An aspartate on an exposed loop, followed by a proline and a methionine, places a negative charge right beside a greasy patch. It belongs to the target, a phage tail assembly chaperone from Anaerobutyricum hallii, and the binder is an antibody Fv.

Target sequence: MNLVEKLLSIDKTTLTEEITEKYESCNMKKWTGDGTIIIRRIRDRKKTDIQSMCLDFNKGKYNGQLFESKLMTLVEGIVQPSLKDESLIEHFGAGDPMGLAELLFNGEIDDIADAIEEVGKKENIEETVKN

Starting antibody: VH: QVQLQESGPGLVAPSQSLSITCTVSGFSLTGYRLNWVRQPPGKGLEWLGMILVSGKAYYNSALKSRLSISKDNSKSQVFLKMNSLHTDDTARYYCARLEFFDEAYWGQGTTVTVSS VL: DIVLTQSPASLSASVGETVTITCRASGNIGFQLAWYQQKQGKSPQLLVYYVFFLADGVPSRFSGSGSGTQYSLKINSLQPDDFGSYYCQHLDLISTFGGGTKLEIK

A model of the two together, with the target as the first chain:
Amino acid sequence: MNLVEKLLSIDKTTLTEEITEKYESCNMKKWTGDGTIIIRRIRDRKKTDIQSMCLDFNKGKYNGQLFESKLMTLVEGIVQPSLKDESLIEHFGAGDPMGLAELLFNGEIDDIADAIEEVGKKENIEETVKN
Amino acid sequence: QVQLQESGPGLVAPSQSLSITCTVSGFSLTGYRLNWVRQPPGKGLEWLGMILVSGKAYYNSALKSRLSISKDNSKSQVFLKMNSLHTDDTARYYCARLEFFDEAYWGQGTTVTVSS
Amino acid sequence: DIVLTQSPASLSASVGETVTITCRASGNIGFQLAWYQQKQGKSPQLLVYYVFFLADGVPSRFSGSGSGTQYSLKINSLQPDDFGSYYCQHLDLISTFGGGTKLEIK
């Protein structure tokens, strides 16, 4: 059966299933005793929207919009705990989801953003699904 | 399905008080803040206030002395009260779940007319 | 409270043109700015959140930009369905809307 025939047998909702994996957060381990968070692959259009924050370089700020793009990567890419949780935002006085990301994951923002970028890449797909 | 529906008095006399109820479904008020917004006929949107998940409320500074927002989580209801009504308070009143994020949900609004 | 000043208050443009609507904040609001579209007789609908990000279902001919106190909504290749009113919003504990921009297609 060729690839076209295989694709015709797939329901459209299958194409929208999330690809997720576990990530071990040092901060979550330190604060709660359980370091496991769930991260996901960000859909390409949303990732492009996040990248557009970096392209607005004209104000002379070197890393300000780059840093915010990493925070948005965490906001979109972390499934558990949800950084959109209003109880957490209120509890920590974070102001918004990006503020919560910065507060909870300070010191590992780059590492988590990199891990989110790698979710679902071919070399890791079978291991991710099994977990 | 997320839904919000406002219920209000329609016509109210000047100097009286306005009470509007927002009934929500498809989500819990223990997880989301809720906003009140009004729009006078032919005019723009005016934010009135918001209630946090904790029940703490914040108000438009120009209207704060006349406004009260409260909720009953068990009934899935948020309440707006406005005292000392003027004809300028004639507007369509909305409740809305406004997020920093890619979703916003508005009720259809309820029209309140302040007239003798 | 933050004051949002929108300009222009009204705008006429032809189908196929590109237009830009601006929103100026009285203080630094960072990325806490959204854009809404409102059609006559309807509730507002979210177009853009966090300055840059399109809400689900919003065509890519819409784009948001800005930082600090100056923000813009750009609409490329205007379509007949784009006419209506547009509002910027700063969303925080105390929130505000801009005065609105009425877009008429000519």

All structures and outcomes here come from computation, and none from experiment. Numbering runs sequentially along each chain, not by an antibody scheme. Antibody residues are labelled heavy or light, and unlabelled ones belong to the target.

Initially, the light chain meets that aspartate, Asp96, along with Met53, Met72 and Met98, while the heavy chain reaches Lys84, Glu86 and Glu90. Each mutant is built on the current lead and compared with it.

The first mutant combines heavy R33Y, heavy F100Y and light Y50R. Heavy Arg33 forms a salt bridge with Glu86, heavy Phe100 rests on Asp96 and Pro97, and light Tyr50 hydrogen-bonds to Asp96 while touching Met72 and Met98. Predicted affinity falls. Light Arg50 pairs with Asp96 but leaves Met72, and heavy Tyr33 cannot replace the charge facing Glu86. The new salt bridge apparently fails to repay these losses.

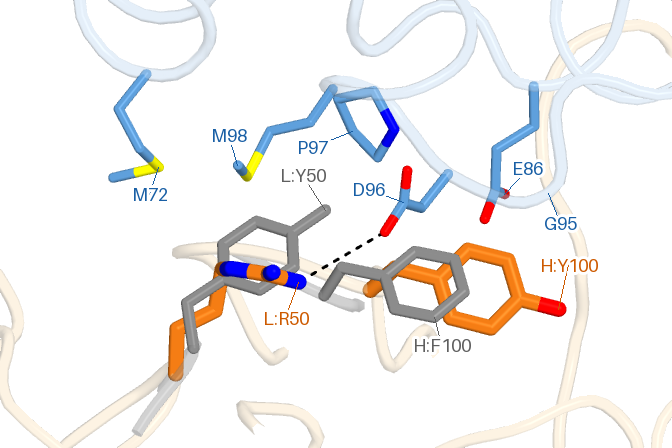
Light Y50R and heavy F100Y near Met72, Asp96 and Pro97, with old side chains gray, new ones orange and target residues blue. Dashes in these pictures mark polar contacts in a single prediction; the text counts only contacts that most of the models share.

Heavy R33S and F101G shorten the arginine paired with Glu86 and remove a CDR-H3 ring lying against Met72, Val75 and Lys84. This mutant is disfavored by the calculation. Heavy Ser33 hydrogen-bonds to Glu86, heavy Gly101 only grazes Lys84, and the antibody shifts, breaking the bond from light Tyr50 to Asp96. Lost charge and lost bulk could both contribute.

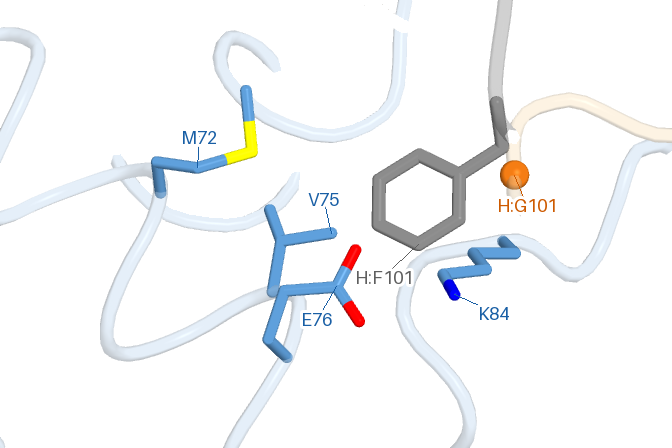
Heavy F101G with Met72, Val75 and Lys84.

Next, heavy L52I alters a leucine touching Glu90, and light Y50W enlarges the ring between Asp96 and the methionines. Computed binding goes down sharply. No reliable model of the complex emerges, so there are no new contacts to explain why.

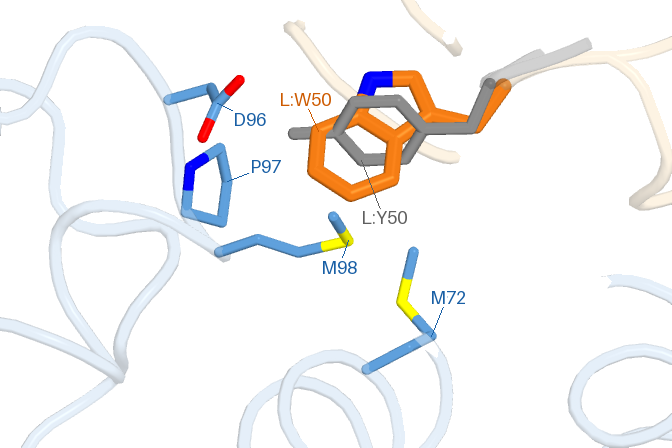
Light Y50W with Met72, Asp96 and Met98.

Light Q32K, F52H and F53M replace a glutamine hydrogen-bonded to Asp96, a ring on Met53, and a ring against Asp49, Ile50, Met53 and Met72. The mutant is predicted to bind more tightly and becomes the current lead. Light Lys32 lies against Asp96, light His52 adds a hydrogen bond to Ser52, and light Met53 retains most of the packing. Light Tyr49 also bonds to Glu76, and the backbone of light Leu54 to Asp49. Smaller side chains may let CDR-L2 settle better against the helices.

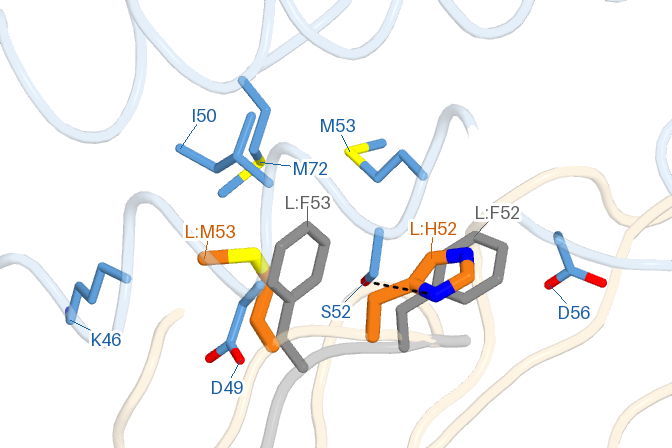
Light F53M and F52H with Asp49, Ile50, Ser52, Met53 and Met72.

Heavy G31K changes a glycine that just brushes Glu86. With it come light Y49N, at the tyrosine bonded to Lys46 and Glu76, and light M53E, at the methionine on Asp49, Ile50 and Met72. Predicted affinity drops steeply. Light Asn49 makes no stable contact, and heavy Lys31 remains peripheral. Light Glu53 pairs with Lys46 but abandons the hydrophobic patch and approaches Glu76, where repulsion probably offsets the gain.

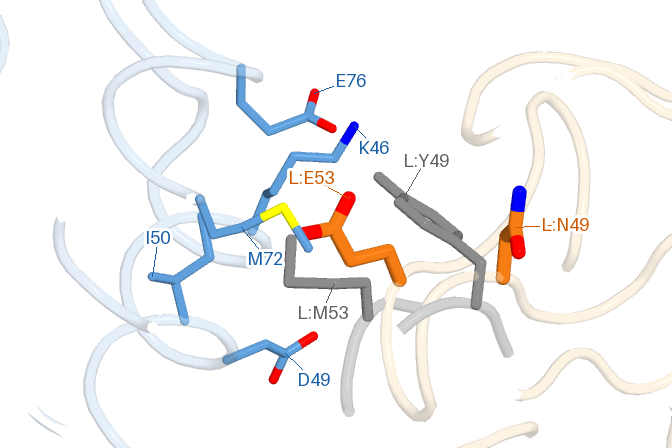
Light M53E and Y49N with Lys46, Ile50, Met72 and Glu76.

Heavy D102E lengthens an aspartate paired with Lys46 and Lys84, while light L54S changes a residue whose backbone bonds to Asp49. The pair outperforms the current lead in silico and is carried forward. Heavy Glu102 keeps only the Lys84 salt bridge and sits near the like charge of Glu76, and light Ser54 preserves the backbone bond. These contacts do not account for the improvement.

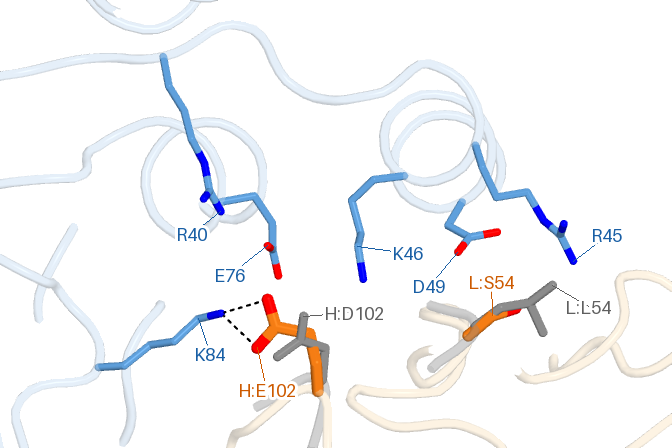
Heavy D102E and light L54S with Lys46, Asp49, Glu76 and Lys84.

Another mutant carries heavy S54H, F100L and F101D, plus light S54N. The old residues, respectively, bond to Glu90, cover Asp96 and Pro97, touch Lys84, and bond through the backbone to Asp49. It is predicted to bind more weakly. Heavy His54 and light Asn54 keep their bonds, and heavy Asp101 gains a salt bridge to Lys84. Heavy Leu100, however, misses Pro97, a plausible cost because proline stacks well on aromatic rings.

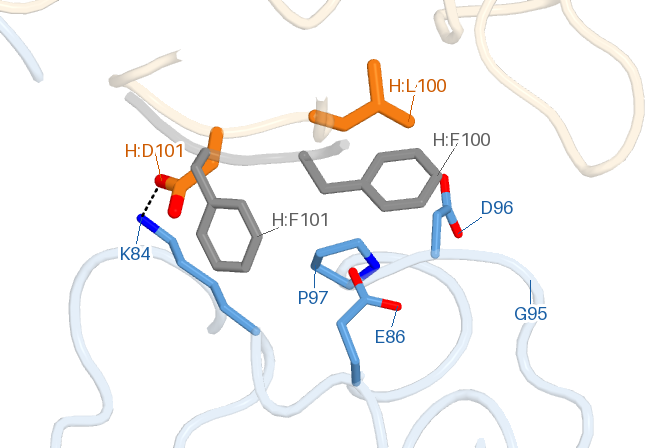
Heavy F100L and F101D with Lys84, Asp96 and Pro97.

Heavy F100W enlarges the ring on Asp96 and Pro97, and light K32N replaces the lysine beside Asp96. Computed binding goes down. Heavy Trp100 keeps the packing and adds hydrogen bonds to Lys84 and Glu86, while light Asn32 bonds to Asp96. The contacts offer no clear reason, although removing a positive charge from this acidic area may matter.

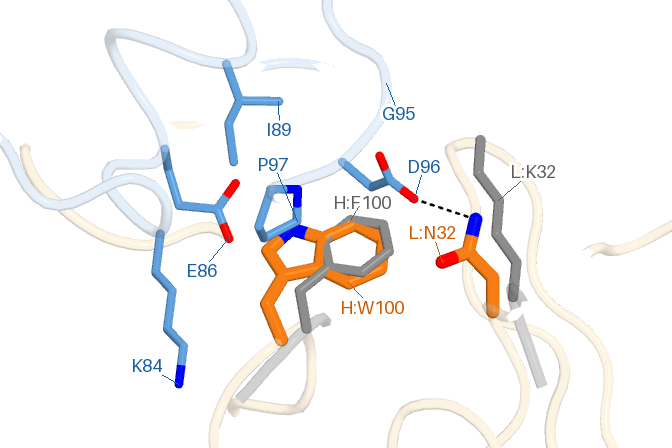
Heavy F100W and light K32N with Lys84, Glu86, Asp96 and Pro97.

Heavy R33I is then joined by light Y49R, Y50D and S54A. The outgoing residues supply the Glu86 salt bridge, the Glu76 hydrogen bond, the contacts with Met72, Asp96 and Met98, and the backbone bond to Asp49. The calculation strongly disfavors this mutant and finds no dependable placement for it. A carboxylate facing Asp96 could be repelled, but that is chemical inference alone.

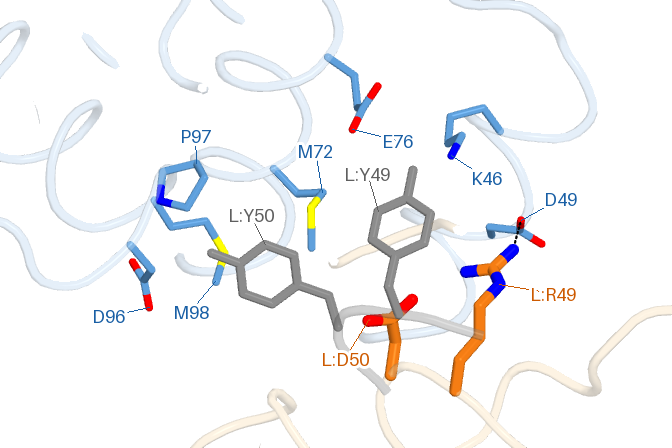
Light Y50D and Y49R with Lys46, Met72, Glu76 and Asp96.

Heavy G31S and Y32D alter residues at the fringe of Glu86, while light Y49N and Y50M replace the tyrosines bonded to Glu76 and Asp96. The mutant underperforms by a wide margin in silico. The heavy positions stay marginal, light Asn49 loses steady contact, and light Met50 holds only Met72. Losing the tyrosine interactions is the likeliest cause.

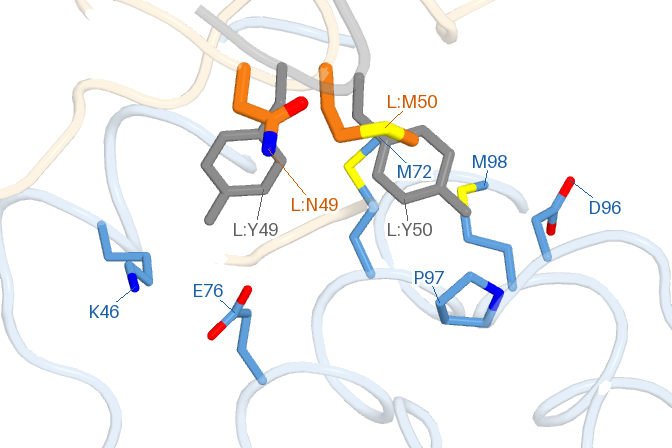
Light Y50M and Y49N with Met72, Glu76, Asp96 and Met98.

Heavy L52V trims the leucine on Glu90, and light Y50I replaces the tyrosine spanning Met72, Asp96 and Met98. Binding is predicted to be much weaker. Heavy Val52 scarcely reaches Glu90, light Ile50 touches only Met72, and light Lys32 leaves Asp96. Hydrophobicity alone seems insufficient at light position 50.

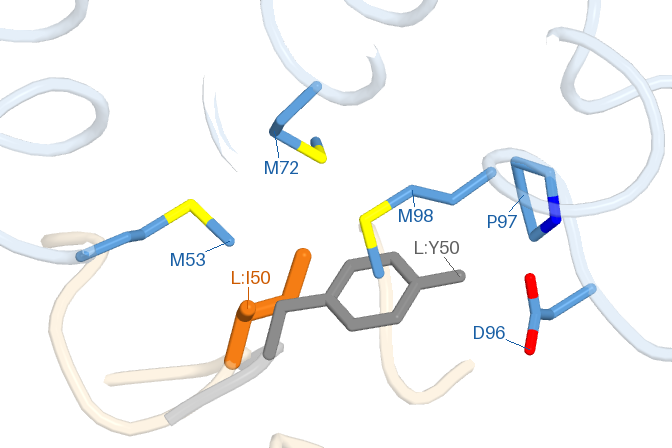
Light Y50I with Met72, Asp96 and Met98.

Heavy S54G removes a hydroxyl bonded to Glu90. Alongside it, heavy F100Y adds one to the ring on Asp96 and Pro97, and light F31Y to the ring on Met53, Gln65, Glu68 and Met98. Predicted affinity falls. Heavy Tyr100 packs as before, and heavy Gly54 keeps only a backbone bond. Light Tyr31 bonds to Asp96 but leaves Met53 and Gln65, and light Lys32 loses Asp96, so the new bond may come at the expense of packing.

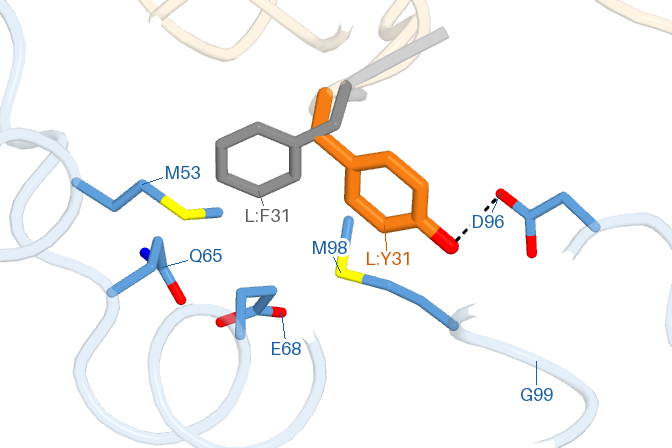
Light F31Y with Met53, Gln65, Glu68, Asp96 and Met98.

Light F31Y recurs, at the same ring on Met53, Gln65, Glu68 and Met98, with heavy V53L, F100L and F101I, whose old side chains touch Glu86, the Asp96–Pro97 pair and Lys84, respectively. Computed binding goes down a long way. Heavy Leu53 stays on Glu86 and heavy Ile101 packs more widely, but heavy Leu100 misses Pro97 and light Tyr31 retains only Gln65. The lost aromatic packing probably outweighs the gain.

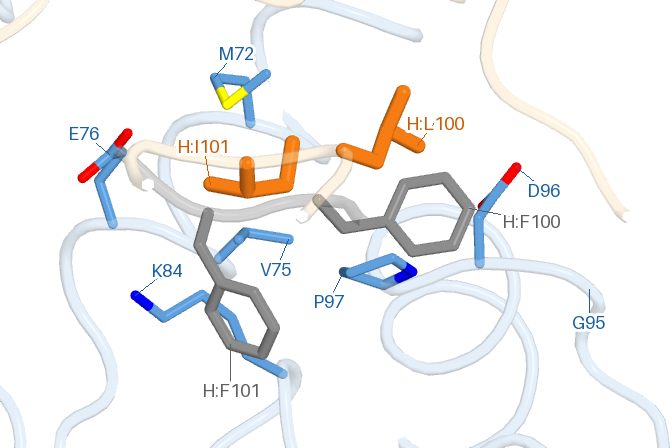
Heavy F101I and F100L with Met72, Val75, Lys84 and Pro97.

Heavy L52K, V53L and F101T change residues touching Glu90, Glu86 and Lys84, respectively, and light V51A changes one with no stable target contact. This mutant is favored by the calculation and becomes the current lead. Heavy Leu53 now spans Glu86, Ser87 and Glu90, heavy Lys52 lies against Glu90, and heavy Thr101 stays on Lys84. Light Tyr50 gains a bond to the Met98 backbone, and light Asp56 a salt bridge with Lys46. Broader packing and positive charge may suit this acidic helix, though no substitution can be credited alone.

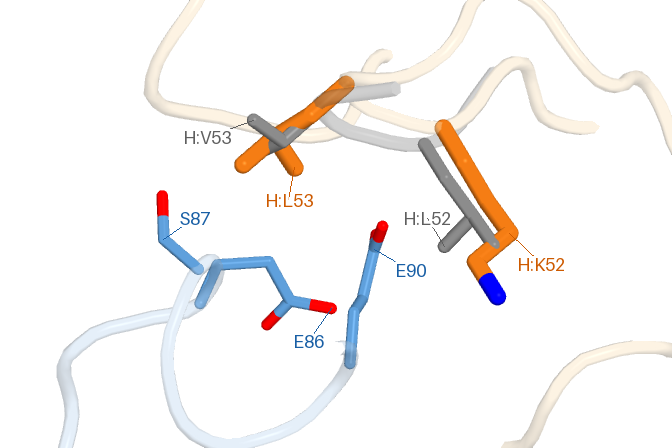
Heavy V53L and L52K with Glu86, Ser87 and Glu90.

That mutant is the best overall, with a confidently modelled interface and far tighter predicted binding than the start. It carries light Q32K, V51A, F52H, F53M and L54S, and heavy L52K, V53L, F101T and D102E.

Final antibody: VH: QVQLQESGPGLVAPSQSLSITCTVSGFSLTGYRLNWVRQPPGKGLEWLGMIKLSGKAYYNSALKSRLSISKDNSKSQVFLKMNSLHTDDTARYYCARLEFTEEAYWGQGTTVTVSS VL: DIVLTQSPASLSASVGETVTITCRASGNIGFKLAWYQQKQGKSPQLLVYYAHMSADGVPSRFSGSGSGTQYSLKINSLQPDDFGSYYCQHLDLISTFGGGTKLEIK

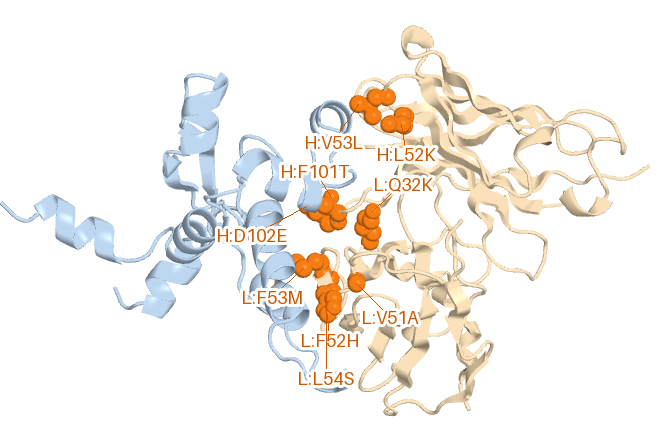
The final complex, with the target pale blue, the antibody pale orange and side chains that differ from the start as orange spheres.

Since substitutions always come in groups, each positional preference is an inference. Around the Asp96 loop, the predictions favor tyrosine at light 50, joining a hydrogen bond to methionine packing, phenylalanine at heavy 100 and light 31, and lysine at light 32. Along the helices, they favor light Tyr49 between Lys46 and Glu76, light His52 at Ser52, and flexible light Met53 on Ile50 and Met72. The acidic stretch from Glu86 to Glu90 suits heavy Arg33, Lys52 and Leu53, while Lys84 accepts heavy Thr101 and Glu102.

The predictions argue against replacing either light-chain tyrosine, those phenylalanines or heavy Arg33, and against giving up hydrophobic packing to gain a salt bridge or hydrogen bond.